The binder, a nanobody, covers a patch of strands and loops on a DUF4183 domain-containing protein from Clostridium. The patch is largely hydrophobic, with a few polar and charged side chains.

Target sequence: MASIEQFEYFELNPNEFNSTEIPVSIMPYVISEVFIDEVIPGNLIWINAVIGGVDNDNETKAASLNINLYKGNVFIPGKEIYSSYIEVDKDGDGDITNVPLSYVDPINKAATNVRYVLTVQLTSNVINVFIRGPITFTALRIRP

Starting nanobody: EVQLVESGGGLVQAGGSLRLSCVASGIDIEEEMLAWYRQPPGNERDWVATIREEDTGYADSVKGRFTVSRDNAKNTLYLQMNSLEPEDTATYYCWDVWDRIWGQGTLVTVSS

Co-folded model of the target and the binder:
Amino acid sequence: MASIEQFEYFELNPNEFNSTEIPVSIMPYVISEVFIDEVIPGNLIWINAVIGGVDNDNETKAASLNINLYKGNVFIPGKEIYSSYIEVDKDGDGDITNVPLSYVDPINKAATNVRYVLTVQLTSNVINVFIRGPITFTALRIRP
Amino acid sequence: EVQLVESGGGLVQAGGSLRLSCVASGIDIEEEMLAWYRQPPGNERDWVATIREEDTGYADSVKGRFTVSRDNAKNTLYLQMNSLEPEDTATYYCWDVWDRIWGQGTLVTVSS
């Protein structure tokens, strides 16, 4: 029988659309991080996020974004444990995109102070791309 | 007001060494996640190294040749660059990840 042994989360305005305006660029923006106290072999870490309100206000260029998940105290480009990619068309009628992420990290080695870092960045330099919320980012440590 | 100021760039022959500095003010760098990026002429910025507390990460192209470090008492981030190659020619920037703040950059030119 599986059991949940730890639950961690971050939220930004979960019940209020357009409550923030986070500019996105080719540089990584760290959305948040979650922190698991201790893991043992056989644990599963179930990661979920929704990056809500991705909005491209550029009138001439589409934008592409990477949503990256890293395991460790520092992010290391090229060593993402999960990466998703999304295109957002140029500004036309105020369209908004919500980007979900779900990933399971199986644990093979005992460790303490396990950190997961969530980032977003453009794949090419397009101005006026924003994240307007809501944002959620959660982690569950599961003993299956 | 948070500011990052890079220095230590210059002209160096291939095989040489330079040490870059990034002095921070307005923040305490001790627990910050900080990075070095570089922008080669005519190209986009490339990640070089990241540091947080005792943990570091390096791009494959500089691993073994470059070392990132910091002196918390001086609120300063360093990049020691050894065995420099012409391909290392770029403007080098330090970056505070959480505050999303760049320095102005320092130019490194490596001649053959």

Residues are numbered sequentially along each chain, not by an antibody scheme. At the start, the binder's CDR3 lies against target P23, Y29, V30, S32 and E33, while CDR1 and CDR2 meet the target loop from N73 to F75. Framework residues cover target M27, I76 and P77.

All structures and binding changes described here are computed, and none is confirmed by measurement. Each design is made from, and compared with, the best so far, called the incumbent.

## Design 1: I51T and D55A

The I51T/D55A variant is predicted to be a far worse binder than the incumbent. Binder D55 originally lies against target N73 and hydrogen-bonds to it, while I51 only grazes target V74. Alanine cannot make that bond, but the variant has no reliable modelled placement, and neither substitution can be blamed alone.

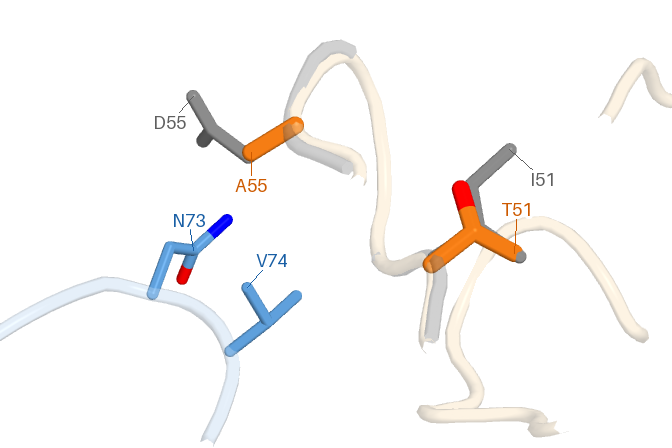
D55A and I51T are overlaid on the earlier pose near target N73 and V74, with old side chains gray, new ones orange and target residues blue. Dashes in these pictures mark polar contacts in a single prediction; a bond that most other predictions lack is treated as absent in the text.

## Design 2: R52A and V97Y

Predicted binding after R52A and V97Y is far worse than that of the incumbent. Binder R52 forms a salt bridge with target E33 and touches target N73 and R115, while binder V97 rests on target V30 and F75. The variant yields no dependable complex, which could reflect the lost arginine, the bulky tyrosine or both.

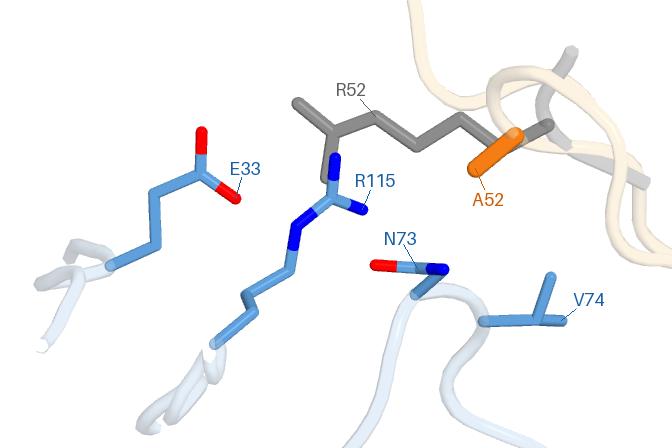
R52A is shown with target E33, N73, V74 and R115.

## Design 3: R52E and D55L

If R52E and D55L are made, binding is expected to be far poorer. Glutamate would face target E33 with a like charge, and leucine cannot form the side-chain hydrogen bond to target N73. Both explanations are inferred from the old contacts, since the variant's position is uncertain.

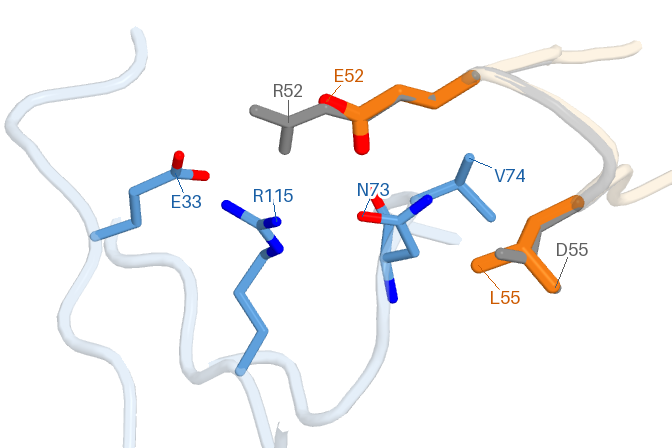
R52E and D55L are overlaid on the earlier pose beside target E33, N73, V74 and R115.

## Design 4: G57N and W98T

Of the incumbent and the G57N/W98T variant, the better predicted binder is the incumbent, by a wide margin. Binder W98 covers target V30, S32 and E33, and binder G57 skims target V74 and I76. Threonine may cover too little, or asparagine may crowd the loop, but no trustworthy structure distinguishes these possibilities.

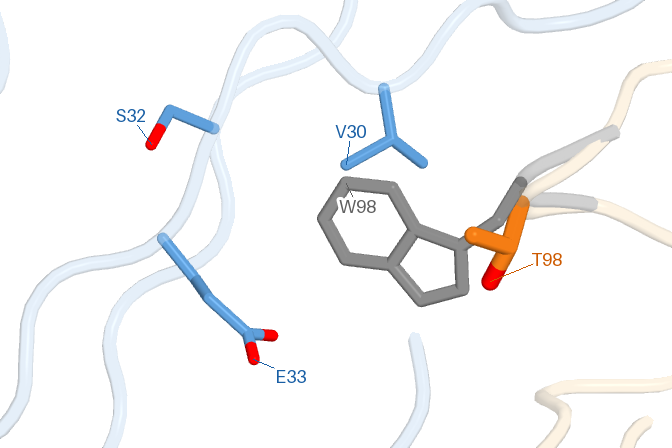
W98T is superimposed on the earlier pose with target V30, S32 and E33.

## Design 5: V97L

V97L is predicted to enhance affinity. Leucine keeps valine's contacts with target V30 and F75 and also reaches target P28, while its backbone hydrogen-bonds to that of V30. Elsewhere, binder Y37 gains contact with target P28, and binder T50 now touches target F75 and bonds to its backbone. The longer aliphatic side chain probably fills this hydrophobic site more fully. This design becomes the incumbent.

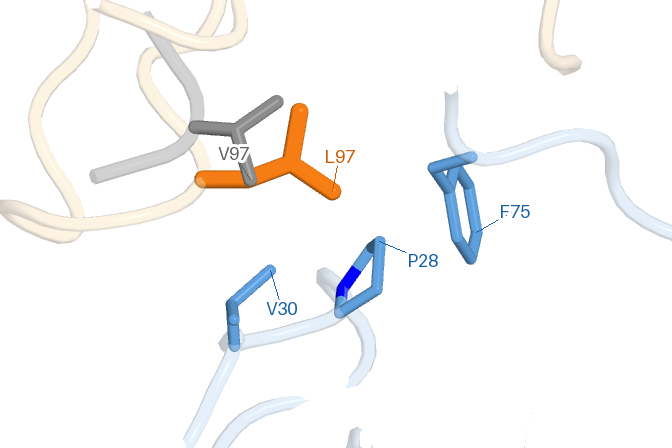
V97L is shown with target P28, V30 and F75.

## Design 6: D55H

The D55H variant is computed to be a far worse binder than the incumbent. Aspartate sits against target N73 and hydrogen-bonds to it, whereas the histidine variant cannot be placed with confidence. The larger ring or the loss of negative charge may be responsible.

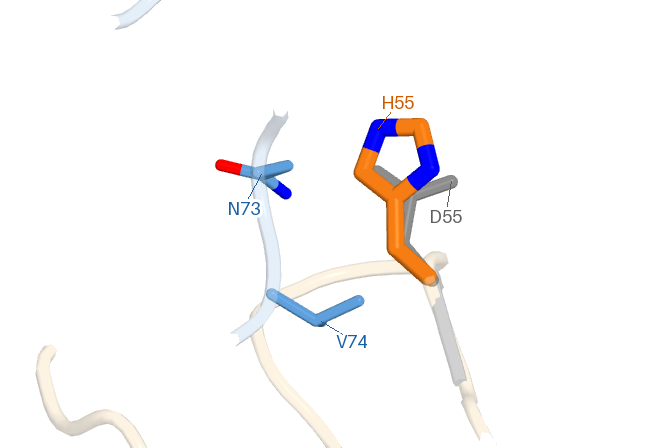
D55H is overlaid on the earlier pose near target N73 and V74.

## Design 7: M33I and T50L

Modelled binding after M33I and T50L falls far below that of the incumbent. Binder M33 and T50 both contact target V74 and F75, and T50 also bonds to the F75 backbone. No reliable complex emerges. Leucine adds bulk and lacks a hydroxyl, and isoleucine branches closer to the backbone than unbranched methionine allows for, so either could disturb the fit.

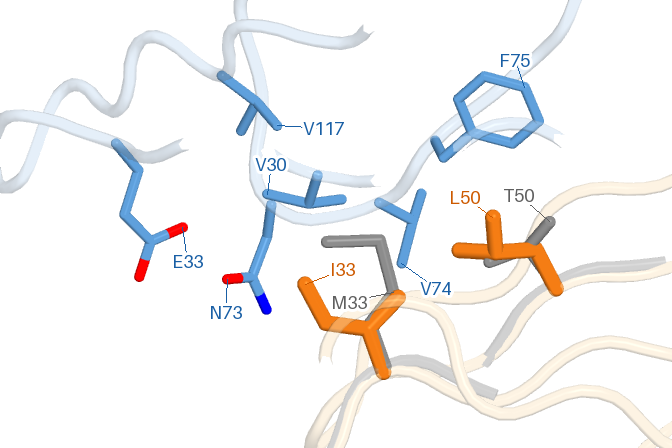
M33I and T50L are overlaid on the earlier pose among target V30, E33, N73, V74, F75 and V117.

## Design 8: D55S

If D55S is made, binding is expected to be far poorer. The variant has no well-defined placement in which to assess the contact with target N73. Serine is small and can form hydrogen bonds, so a compact polar group alone is apparently not enough to replace aspartate.

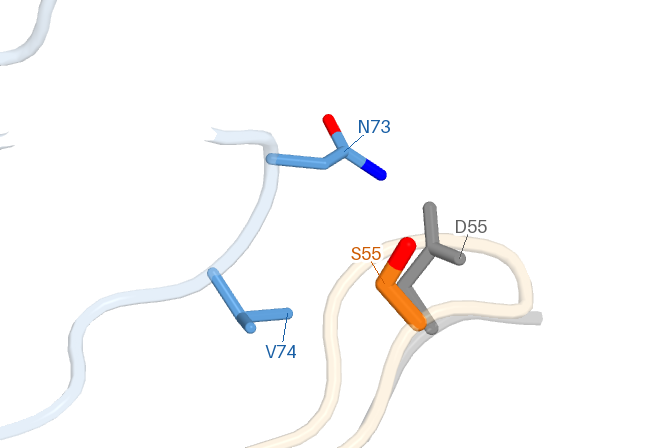
D55S is superimposed on the earlier pose with target N73 and V74.

## Design 9: W95F

Between the incumbent and the W95F variant, the prediction favors the incumbent. Binder W95 rests on target M27 and P28 and hydrogen-bonds to the P28 backbone. Phenylalanine, smaller and without a ring NH, only brushes P28. Binder Y37 and L97 also lose contact with that proline, and L97 loses its backbone bond to target V30, although binder R100 gains a bond to the backbone of target P23. The indole appears to supply both coverage and a polar anchor.

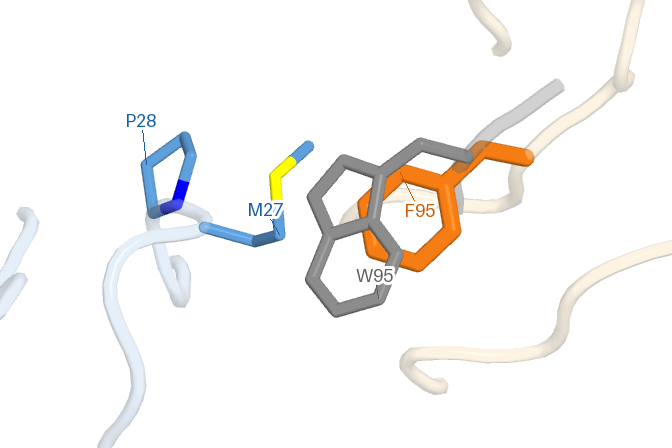
W95F is shown with target M27 and P28.

## Design 10: E53L and D55S

E53L with D55S is predicted to diminish affinity sharply. Binder E53 and D55 both hydrogen-bond to target N73 in the incumbent, and the variant gives no credible complex. D55S alone already causes a large predicted loss, so this design says little about leucine at position 53.

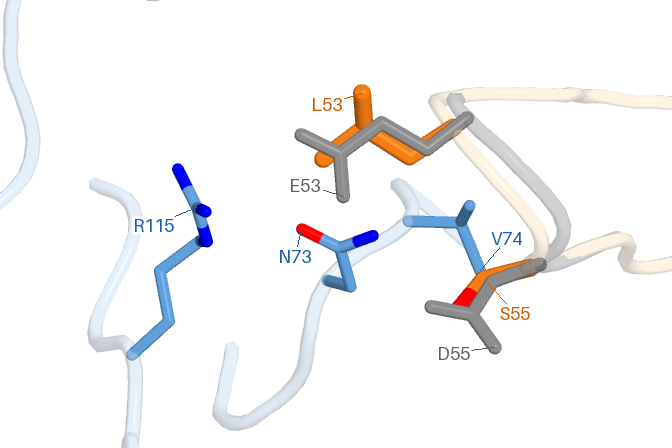
D55S and E53L are overlaid on the earlier pose near target N73, V74 and R115.

## Design 11: T50H and T56V

The T50H/T56V variant is predicted to bind far worse than the incumbent. Binder T50 fits against target V74 and F75 and bonds to the F75 backbone, while binder T56 scarcely reaches V74. Histidine may be too large for position 50, although the variant's placement is uncertain and the two effects are not separated.

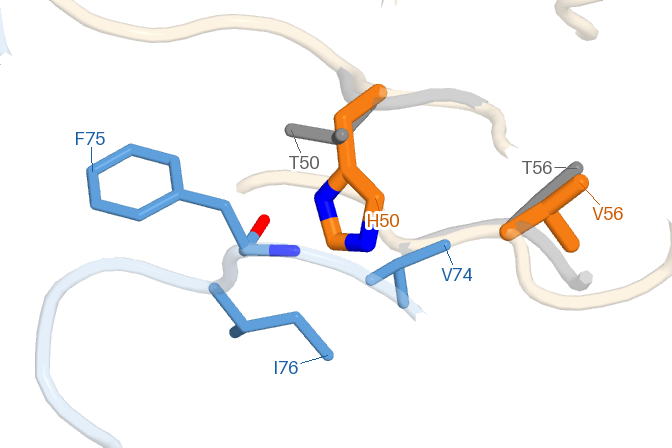
T50H and T56V are superimposed on the earlier pose with target V74, F75 and I76.

## Design 12: R52N and G57N

Computed binding after R52N and G57N is far worse than that of the incumbent. Asparagine lacks the reach and charge with which binder R52 engages target E33, N73 and R115. At binder position 57, it adds a side chain near target V74 and I76. Without a dependable structure, either remains a possible cause.

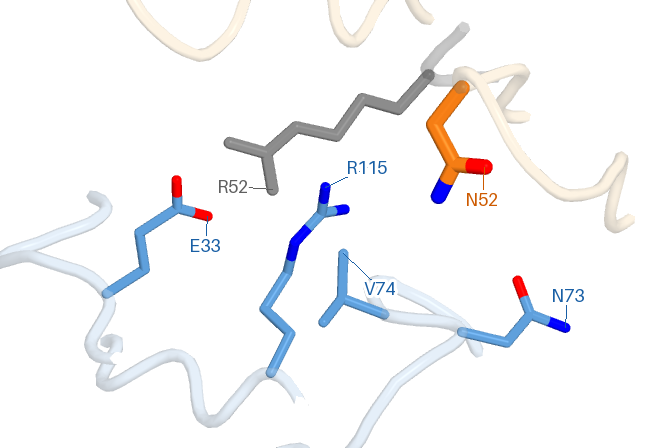
R52N is shown with target E33, N73, V74 and R115.

## Design 13: R52A

If R52A is made alone, binding is expected to be far poorer. Binder R52 pairs with target E33, hydrogen-bonds to target N73 and lies against target R115 despite their like charges. Shortening it to alanine leaves no convincing bound arrangement. This isolates the arginine as important without showing which of its contacts matters most.

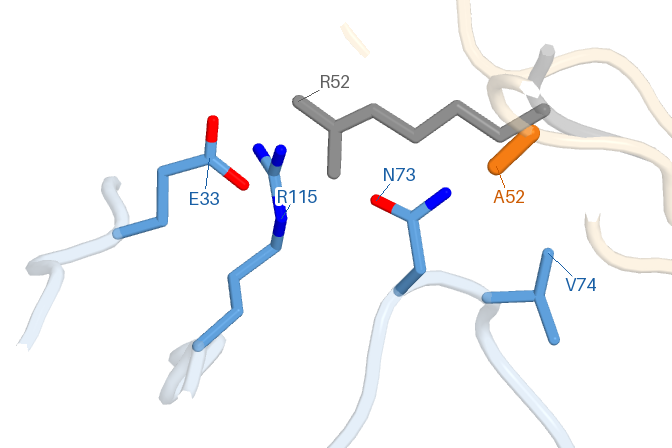
R52A is overlaid on the earlier pose beside target E33, N73, V74 and R115.

## Design 14: D55T and W95I

Of the incumbent and the D55T/W95I variant, the better modelled binder is the incumbent. Binder T55 keeps the hydrogen bond to target N73 and adds contact with target V74, though binder E53 loses its bond to N73. Isoleucine at 95 makes no lasting contact where tryptophan held target M27 and P28. That loss is the likelier cause, in line with W95F.

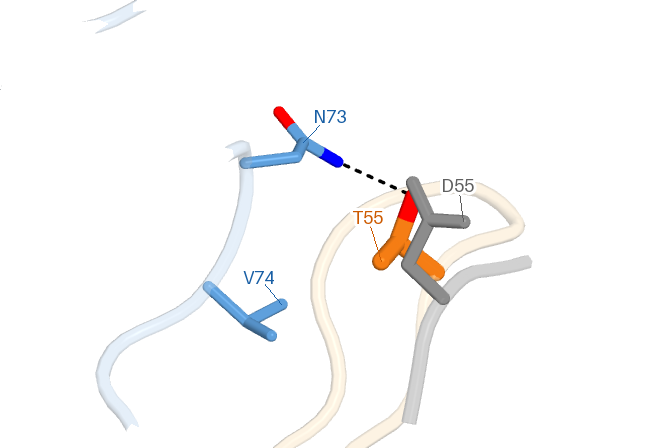
D55T is shown with target N73 and V74.

## Design 15: E53Y and W98Y

E53Y with W98Y is predicted to enhance affinity. Binder Y98 gives up contact with target S32 but stays on target V30 and E33, adding a hydrogen bond to E33, whose carboxylate suits a phenolic donor. Binder Y53 leans on target N73 instead of bonding to it. Binder D55 gains contact with target V74, while R52 loses its hydrogen bonds to target N73. Either substitution could account for the gain, and both pass into the new incumbent.

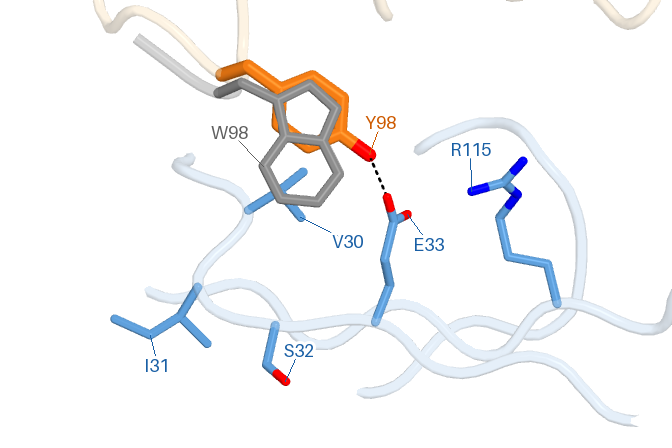
W98Y is shown with target V30, I31, S32, E33 and R115.

## Design 16: T50G and Y98V

The T50G/Y98V variant is predicted to be about as good a binder as the incumbent. Glycine hardly reaches target V74 and F75 and loses the bond to the F75 backbone, while valine keeps target V30 but leaves E33. Binder M33, L97 and R100 also lose interactions with target V74, V30 and Y29, respectively. The contacts do not explain why these losses are tolerated. The incumbent is retained.

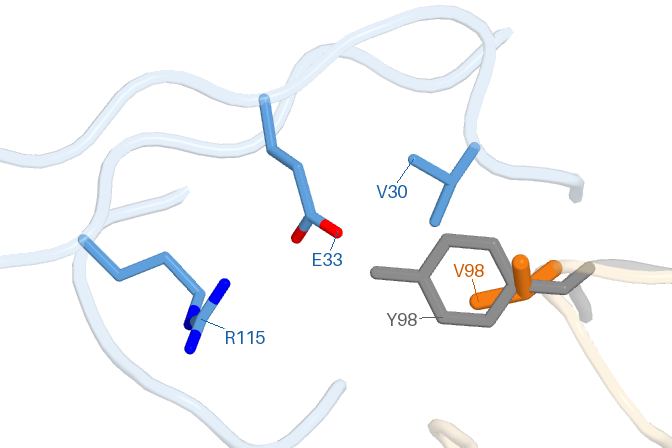
Y98V is shown with target V30, E33 and R115.

## Design 17: M33D and Y98H

Predicted binding after M33D and Y98H is better than that of the incumbent. Binder M33 touched target V30, V74, F75 and V117. Of these, aspartate keeps only F75, but it bonds to that residue's backbone and forms a salt bridge with target R115. Binder H98 retains target V30 and leaves E33.

Binder R52 exchanges its salt bridge with target E33 for contact with target V74 and a bond to the N73 backbone. Binder Y53 loses contact with target N73, and D55 loses its hydrogen bond there. The new charge pair plausibly outweighs these losses, although M33D is not tested alone. Both substitutions are carried forward.

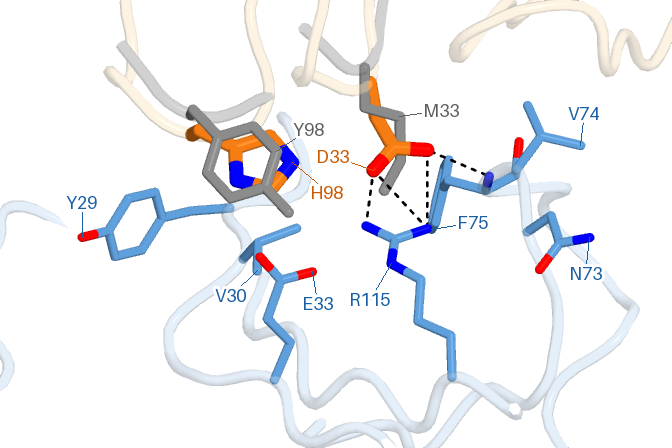
M33D and Y98H are shown with target Y29, V30, E33, N73, V74, F75 and R115.

## Design 18: R52M and L97E

If R52M and L97E are made, binding is expected to be far poorer. Methionine cannot reproduce arginine's bond to the backbone of target N73, and glutamate would put a charge where leucine meets target P28, V30 and F75. Either could explain the absence of a reliable complex.

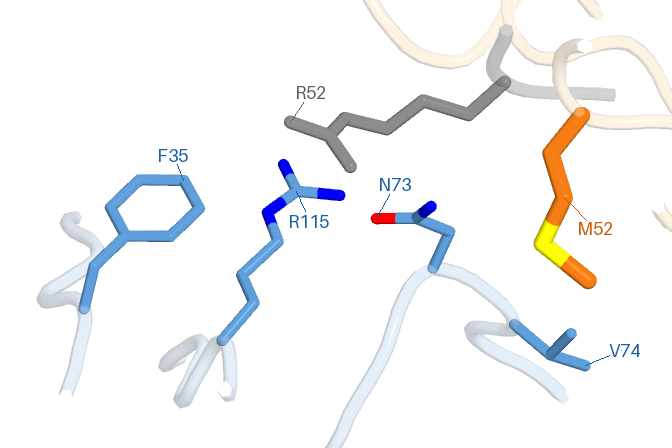
R52M is shown with target F35, N73, V74 and R115.

## The resulting nanobody

Design 17 is the best overall. It carries M33D, E53Y, V97L and W98H relative to the starting nanobody and is predicted to bind far better, with a confidently modelled interface.

Final sequence: EVQLVESGGGLVQAGGSLRLSCVASGIDIEEEDLAWYRQPPGNERDWVATIRYEDTGYADSVKGRFTVSRDNAKNTLYLQMNSLEPEDTATYYCWDLHDRIWGQGTLVTVSS

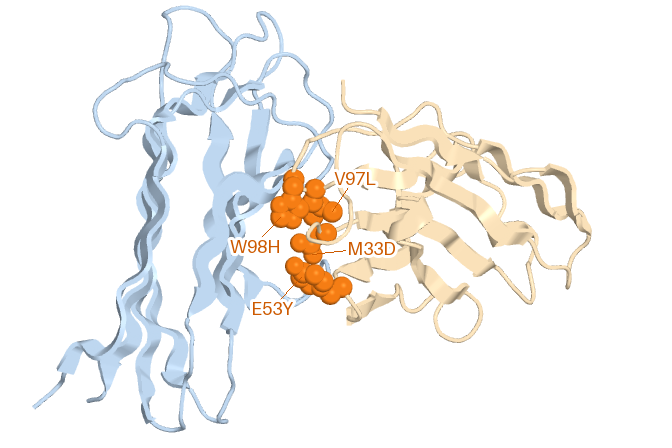
The final complex is shown with the target pale blue, the binder pale orange and the side chains that differ from the start as orange spheres.

## What the target wants from a binder

Over target M27, P28, V30 and F75, the predictions favor well-fitted hydrophobic side chains supported by hydrogen bonds to the target backbone: tryptophan at binder 95 and leucine at 97. Binder Y37, R45, W47, R100 and W102 extend the interface but are untested.

Around target N73, V74 and R115, they favor arginine at binder 52 and aspartate at 55, although threonine at 55 can keep the local contacts. Aspartate at binder 33 complements target R115, with support only from a paired substitution. Binder position 98 appears more permissive, as tryptophan, tyrosine, valine and histidine all reach target V30.

The predictions argue against shortening binder R52, placing histidine or serine at 55, or shrinking W95. Less certainly, because the evidence comes from pairs, they disfavor side chains larger than threonine at 50, asparagine at 57, and tyrosine or glutamate at 97.